User: A lone tryptophan sits on a helix at this site, on a bacterial RNA-binding S4 domain-containing protein. The binder is a 73-residue minibinder.

Target: MKLRVDIWLHRARIFKSRTQATEACKEGKIMIGEKFADAHDTVDAGAVIKIRMKGLYRTFRILEAADINLSKKDAPRMYEEITDEATAEKFRQIQESNKLWRESGKREQGGRPTKKDRRDIEKLRGR

Starting design: DEEEEEFKRIQKYLQSLVKEYVEKGILSEEAQEIAYVVFYDNRDYFKEEGVKNIEKAKKKAEKIVEIVAKKHQ

Predicted starting complex, target first:
Amino acid sequence: MKLRVDIWLHRARIFKSRTQATEACKEGKIMIGEKFADAHDTVDAGAVIKIRMKGLYRTFRILEAADINLSKKDAPRMYEEITDEATAEKFRQIQESNKLWRESGKREQGGRPTKKDRRDIEKLRGR
Amino acid sequence: DEEEEEFKRIQKYLQSLVKEYVEKGILSEEAQEIAYVVFYDNRDYFKEEGVKNIEKAKKKAEKIVEIVAKKHQ
Repeated sequence: MKLRVDIWLHRARIFKSRTQATEACKEGKIMIGEKFADAHDTVDAGAVIKIRMKGLYRTFRILEAADINLSKKDAPRMYEEITDEATAEKFRQIQESNKLWRESGKREQGGRPTKKDRRDIEKLRGR
Repeated sequence: DEEEEEFKRIQKYLQSLVKEYVEKGILSEEAQEIAYVVFYDNRDYFKEEGVKNIEKAKKKAEKIVEIVAKKHQ
């Protein structure tokens, strides 16, 4: 049967609470297939989800979509990880793009000047 | 709440820009996910900056799309 993804994330012990799982969905950390998940979206056994963990997307196939409270030792039986090299490469591209974007912001925070930084002011400053 | 309202305005702006770039062939469909993930990874910044200076926040969101488009298609 189908189960809400935020409940499943909690029951699989990927997140410590359903609230944290709901927030992860709002933060764009959860994908069902190739679409970003809403917390109310449902999954069934065989569904493929992607979860961003510590800056790494990991891909899982759901094995059990039941609202059951398993022990921490047994909860991993609800899924199997199937992360592949294509997903790992996309993760590296995300990290690099994030780094470049943050580095552009650092110029505004008073780092070494670029040609744009002459007008910039520190952290959260505009012109 | 005001932060969520401004965040949604920036989100919609980003989505329209990503759609435009994909339609023009400047950004691949696969790369659009990268742009969205970078945006959401920095949501606290965009919520705060969206209230302080929506125009600057929109320009920072544009920068995400530009960086992703430049890297590899």

What kind of evidence do we have?

Expert: Every structure and every change in binding comes from computation, and none from measurement. Each variant is built on the running best and compared with it. The starting design has no reliable predicted placement on the target.

User: What does V37→N do, in the binder's second helix?

Expert: It leaves the prediction about level. Neither valine nor asparagine gives a dependable pose, so there are no contacts to compare, and the starting design stays.

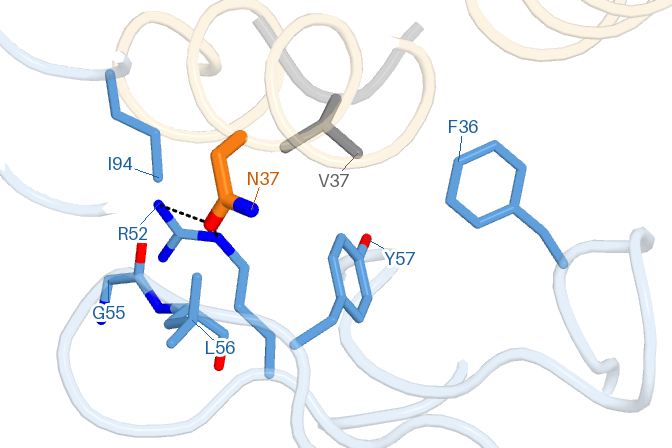
V37→N near target R52, Y57 and I94, with the old side chain gray, the new one orange and target residues blue. The close-ups each come from a single predicted structure, whose polar contacts are dashed; a bond that most other predictions lack is treated as absent in the text.

User: And V37→N together with Y40→F and, in the third helix, K60→R?

Expert: This variant comes out ahead in the prediction and becomes the running best. A credible pose now appears. N37 hydrogen-bonds to target R52 and rests against Y57 and I94, while F40 lies on target E27, G28, F36 and R52. R60 packs against the target's tryptophan, W101, and hydrogen-bonds to it and S104. Asparagine alone was not enough, so one or both companions probably matter.

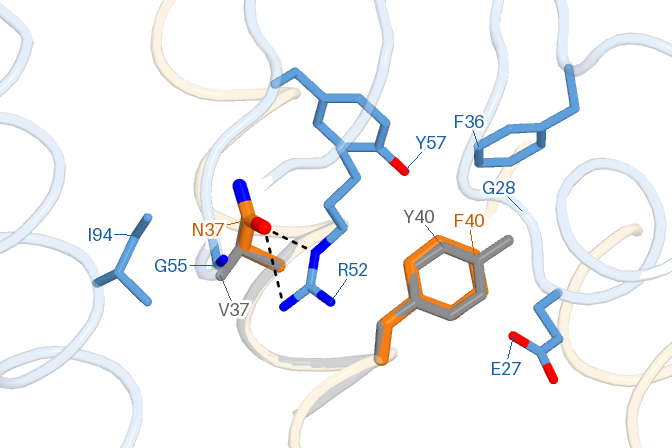
V37→N and Y40→F near target F36, R52 and Y57, with the old binder laid onto the new pose.

User: What about K71→L, near the end of the third helix?

Expert: No real change is expected, and it is not kept. Leucine preserves lysine's packing on target E96 and L100 but gives up the salt bridge to E96, which suggests that this bridge is dispensable.

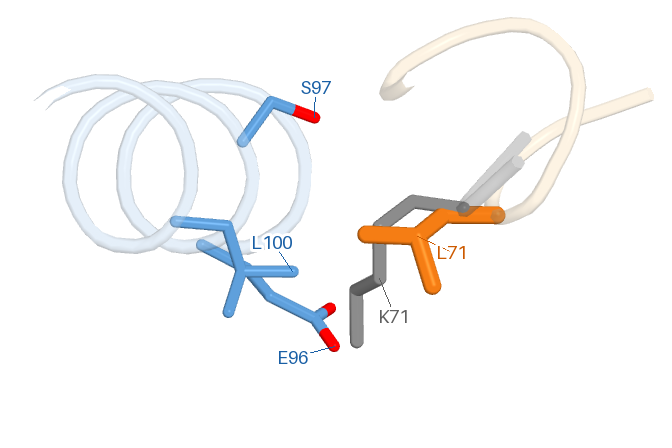
K71→L beside target E96, S97 and L100.

User: How do N42→E, I67→M and K71→E fare?

Expert: They are expected to hurt badly, and the pose becomes uncertain. N42 had hydrogen-bonded to target N98 and R102, and I67 had packed on S97, L100 and W101. E71 would also put a negative charge near target E96. Any of these changes could be responsible.

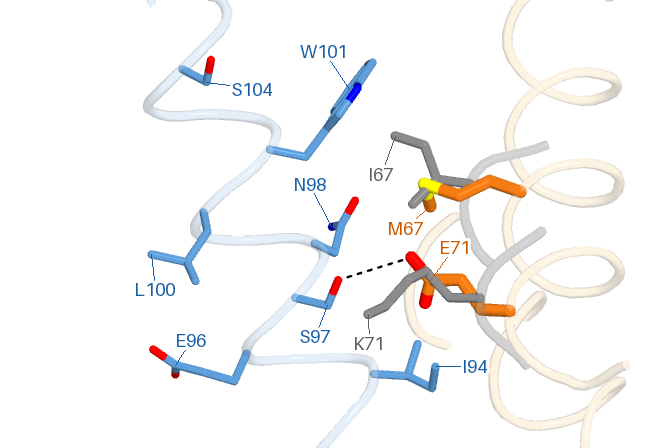
K71→E and I67→M near target E96, L100 and W101.

User: What of Y36→A, K63→R and I64→M?

Expert: The prediction is roughly a tie, so the running best stands. A36 loses tyrosine's packing on target M31 and F36, R63 only grazes W101 and S104 where lysine packed, and M64 still meets W101. The binder shifts, and its V38 gains contact with target I94, perhaps offsetting some losses.

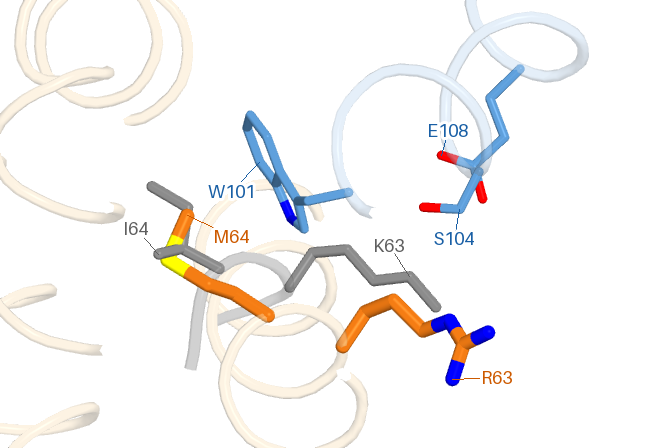
K63→R and I64→M near target W101, S104 and E108.

User: And I64→A alone?

Expert: Predicted binding is about the same, and isoleucine stays. With a shift in pose, even alanine reaches target W101, so this position seems not to need bulk.

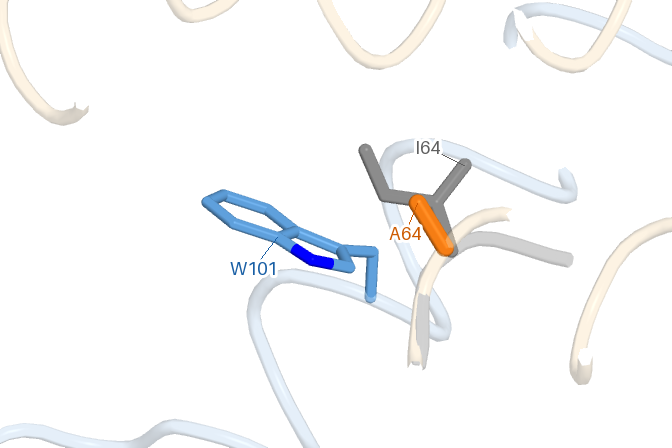
I64→A beside target W101.

User: What happens with E33→R, F46→W and K71→R?

Expert: The variant comes out behind in the prediction, with no trustworthy pose. E33 had formed salt bridges with target K50 and K90, which would plausibly repel arginine. But F46 on target W101 and K71 on E96 change too, so the cause is not isolated.

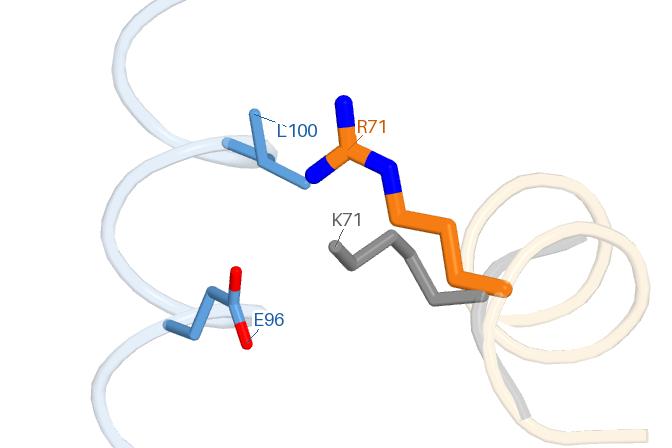
K71→R near target E96 and L100, with the variant laid onto the earlier design's pose.

User: How about Q11→I in the first helix, with V38→L and R60→K?

Expert: Together they fall far behind in the prediction and lose the defined pose. Q11 had only brushed the target, whereas V38 packed on its S97 and N98, and R60 hydrogen-bonded to its W101 and S104. Leucine might crowd the helix, or lysine might bond less well than arginine.

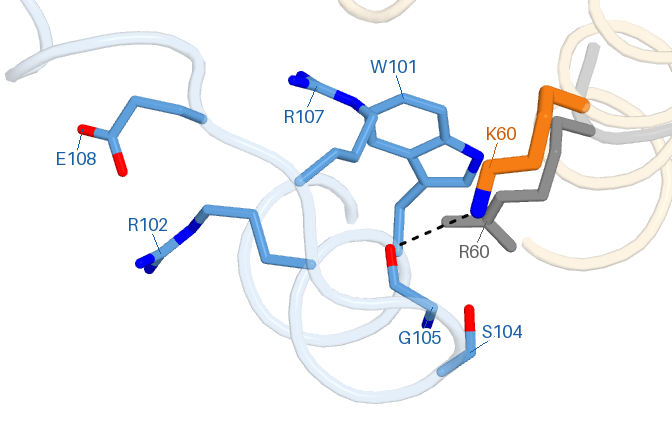
R60→K near target W101, S104 and E108.

User: What does D41→K do in the second helix?

Expert: It is expected to hurt. D41 had a salt bridge with target R52, and with lysine no reliable pose remains. The likely reason is that attraction has become repulsion.

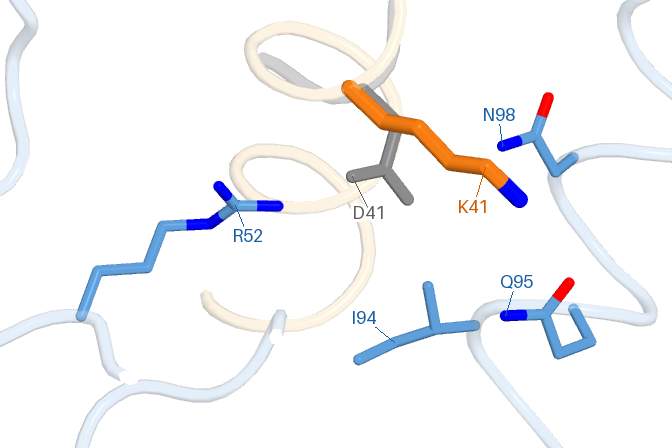
D41→K near target R52 and N98, with the variant laid onto the earlier design's pose.

User: And Q11→K, L14→F and K59→R?

Expert: This variant comes out far ahead in the prediction and is the new running best. Where glutamine hardly touched, K11 hydrogen-bonds to the backbone of target C25 and K26 and packs on F36. Those carbonyls, at the end of a helix, should suit a positive charge. Nearby, binder E4 gains a salt bridge to target K26, and binder F7 settles on E27. F14 only skims target F36 and R59 has no lasting contact, so K11 is the likeliest contributor, though all three carry forward.

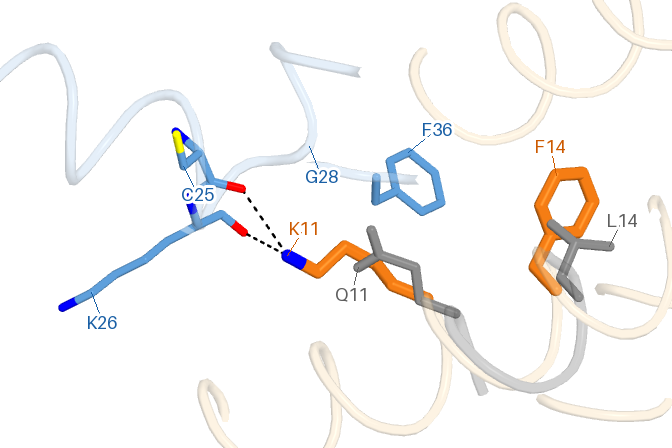
Q11→K and L14→F near target C25, K26 and F36.

User: What about Q32→W, K56→F and K63→R?

Expert: They are expected to hurt considerably, despite new contacts. W32 trades glutamine's hydrogen bond to target E34 for wider packing, F56 reaches target E108, and R63 forms a salt bridge with it. Meanwhile binder E4 loses target K26, and binder I34 loses K90. The added bulk may disturb the fit elsewhere.

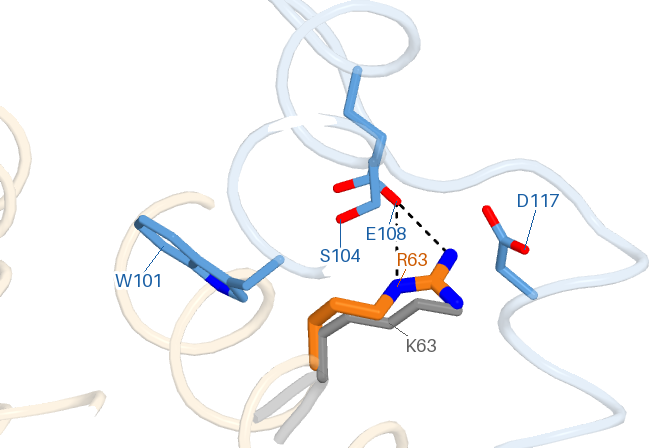
K63→R near target W101, S104 and E108.

User: What does K47→A do, in the second helix?

Expert: It comes out far behind in the prediction. Lysine only grazed target E27 and alanine makes no steady contact, which hardly explains so large a loss. The pose shifts, though, and binder E4 and F7 leave target K26 and E27, so K47 may help position the binder through its charge.

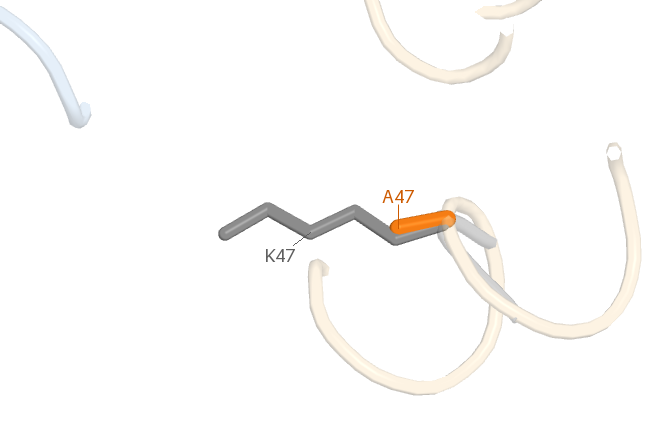
K47→A, with the old binder laid onto the new pose and no target residue close enough to draw.

User: And K11→W, K47→H and E62→V?

Expert: A large loss in binding is predicted. None of the new side chains holds on to the target. Gone are K11's hydrogen bonds to target C25 and K26, K47's light touch on E27, and E62's salt bridge with R125. Tryptophan cannot supply lysine's charge, but it need not be the culprit.

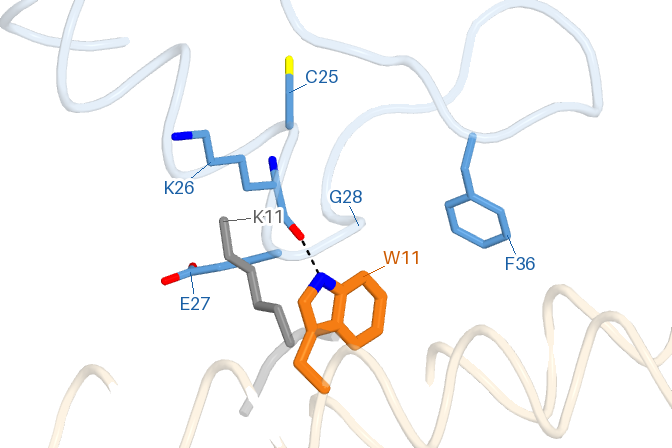
K11→W near target C25, K26 and F36.

User: How do K24→R, F40→M and R60→K compare?

Expert: The prediction puts them well behind. R24 loses lysine's hydrogen bond to the backbone of target R125. M40 touches target F36 instead of the G28, K29, R52 and Y57 patch that phenylalanine covered. K60 stays on target W101 but loses S104 and E108. Both the flat ring and arginine's broad bonding group may matter.

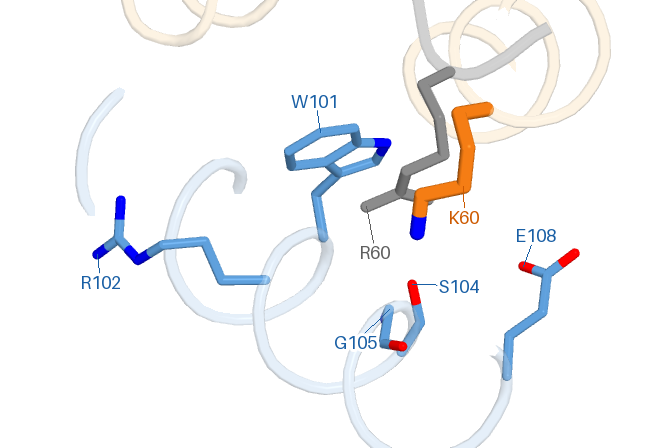
R60→K near target W101, S104 and E108.

User: What of K47→R, R60→I and K71→R?

Expert: These are expected to hurt severely, leaving no dependable pose. K47 and K71 keep their charge, near target E27 and E96, but isoleucine cannot make R60's side-chain hydrogen bonds or its bridge to target E108. That makes position 60 a suspect, without singling it out.

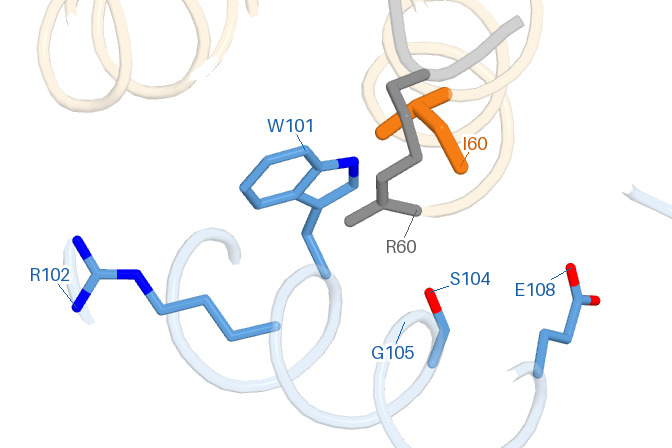
R60→I near target W101, S104 and E108.

User: And F7→I, F14→I and V68→R?

Expert: The variant comes out far behind in the prediction, with its placement unresolved. F7 had packed on target E27, while F14 and V68 only brushed target F36 and S97. Such light contacts explain little, and the binder's own packing may be disturbed.

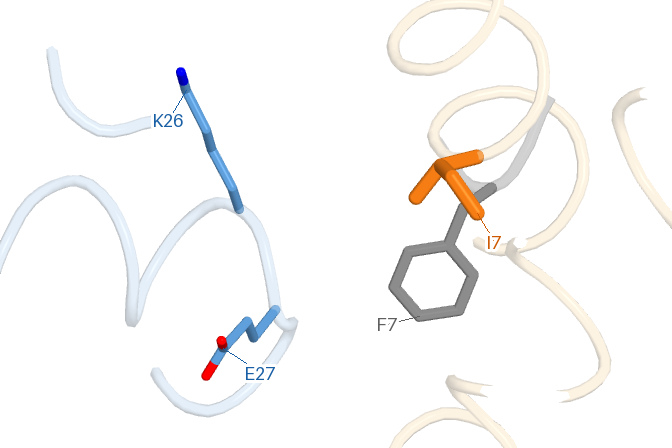
F7→I beside target K26 and E27.

User: What does E33→D do in the second helix?

Expert: It is expected to help, and becomes the running best. Glutamate bridged to target K90 but lay close to the like-charged D84. Aspartate bridges to both K50 and K90 without that close approach. The shorter side chain seems to place the same charge better.

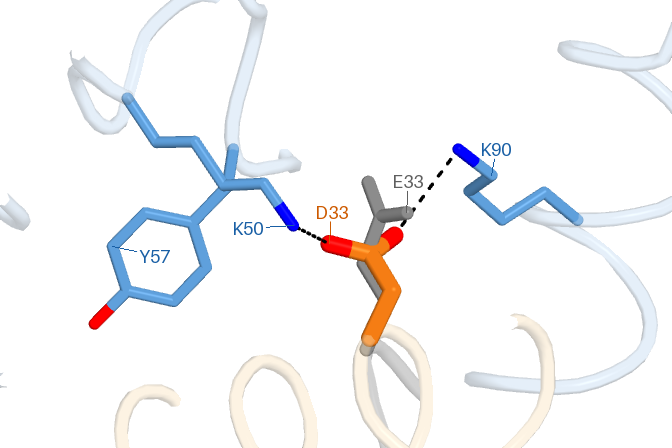
E33→D among target K50, Y57 and K90.

User: And D41→Q?

Expert: It lands far behind in the prediction, so aspartate stays. Glutamine keeps the hydrogen bond to target N98 but loses the salt bridge to R52, and binder N37 loses its backbone hydrogen bond to R52. Since lysine also did poorly here, the negative charge appears important.

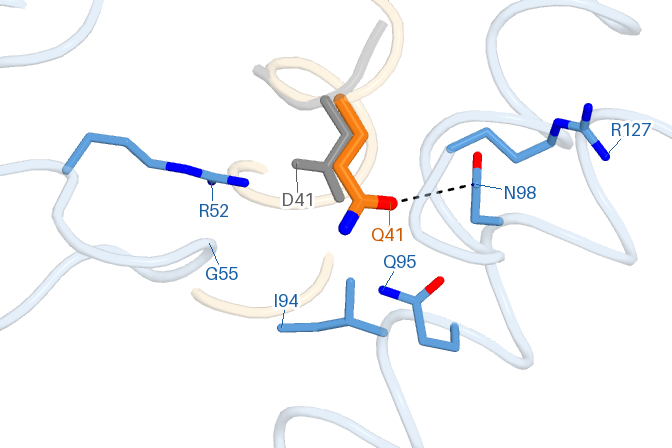
D41→Q near target R52, I94 and N98.

User: Which design is best overall?

Expert: The one completed by E33→D, which also carries Q11→K, L14→F, V37→N, Y40→F, K59→R and K60→R. It comes out far ahead of the start in the prediction, with a confidently modelled interface.

Final design: DEEEEEFKRIKKYFQSLVKEYVEKGILSEEAQDIAYNVFFDNRDYFKEEGVKNIEKAKRRAEKIVEIVAKKHQ

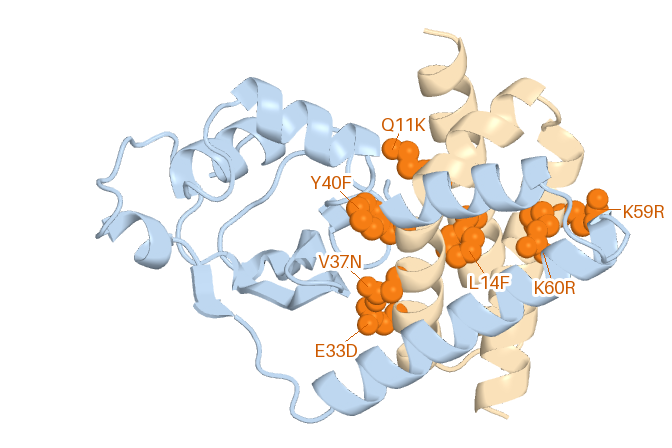
The final complex, with the target pale blue, the binder pale orange and side chains that differ from the start as orange spheres.

User: So what does this target want from a binder?

Expert: The predictions favor a central helix that answers the target's positive charges: a short acid at binder position 33 for K50 and K90, and aspartate at 41 for R52. Between them, N37 hydrogen-bonds to target R52 and Y57, and F40 covers the neighboring surface.

They also favor surrounding target W101, which binder N42, Y45, F46, R60, K63, I64 and I67 all touch, with arginine at 60 adding hydrogen bonds. At the target's C25–E27 edge, they favor lysines at binder positions 11 and 47, alongside E4 and F7. Evidence is most direct for positions 33, 41 and 47, which were changed singly, while the other preferences rest on grouped substitutions and modelled contacts.

Positions 64 and 71 tolerated alanine and leucine on an earlier running best. The predictions discourage removing or reversing the charge at 41, trimming K47 because it looks idle, and adding bulky contacts at the expense of existing ones.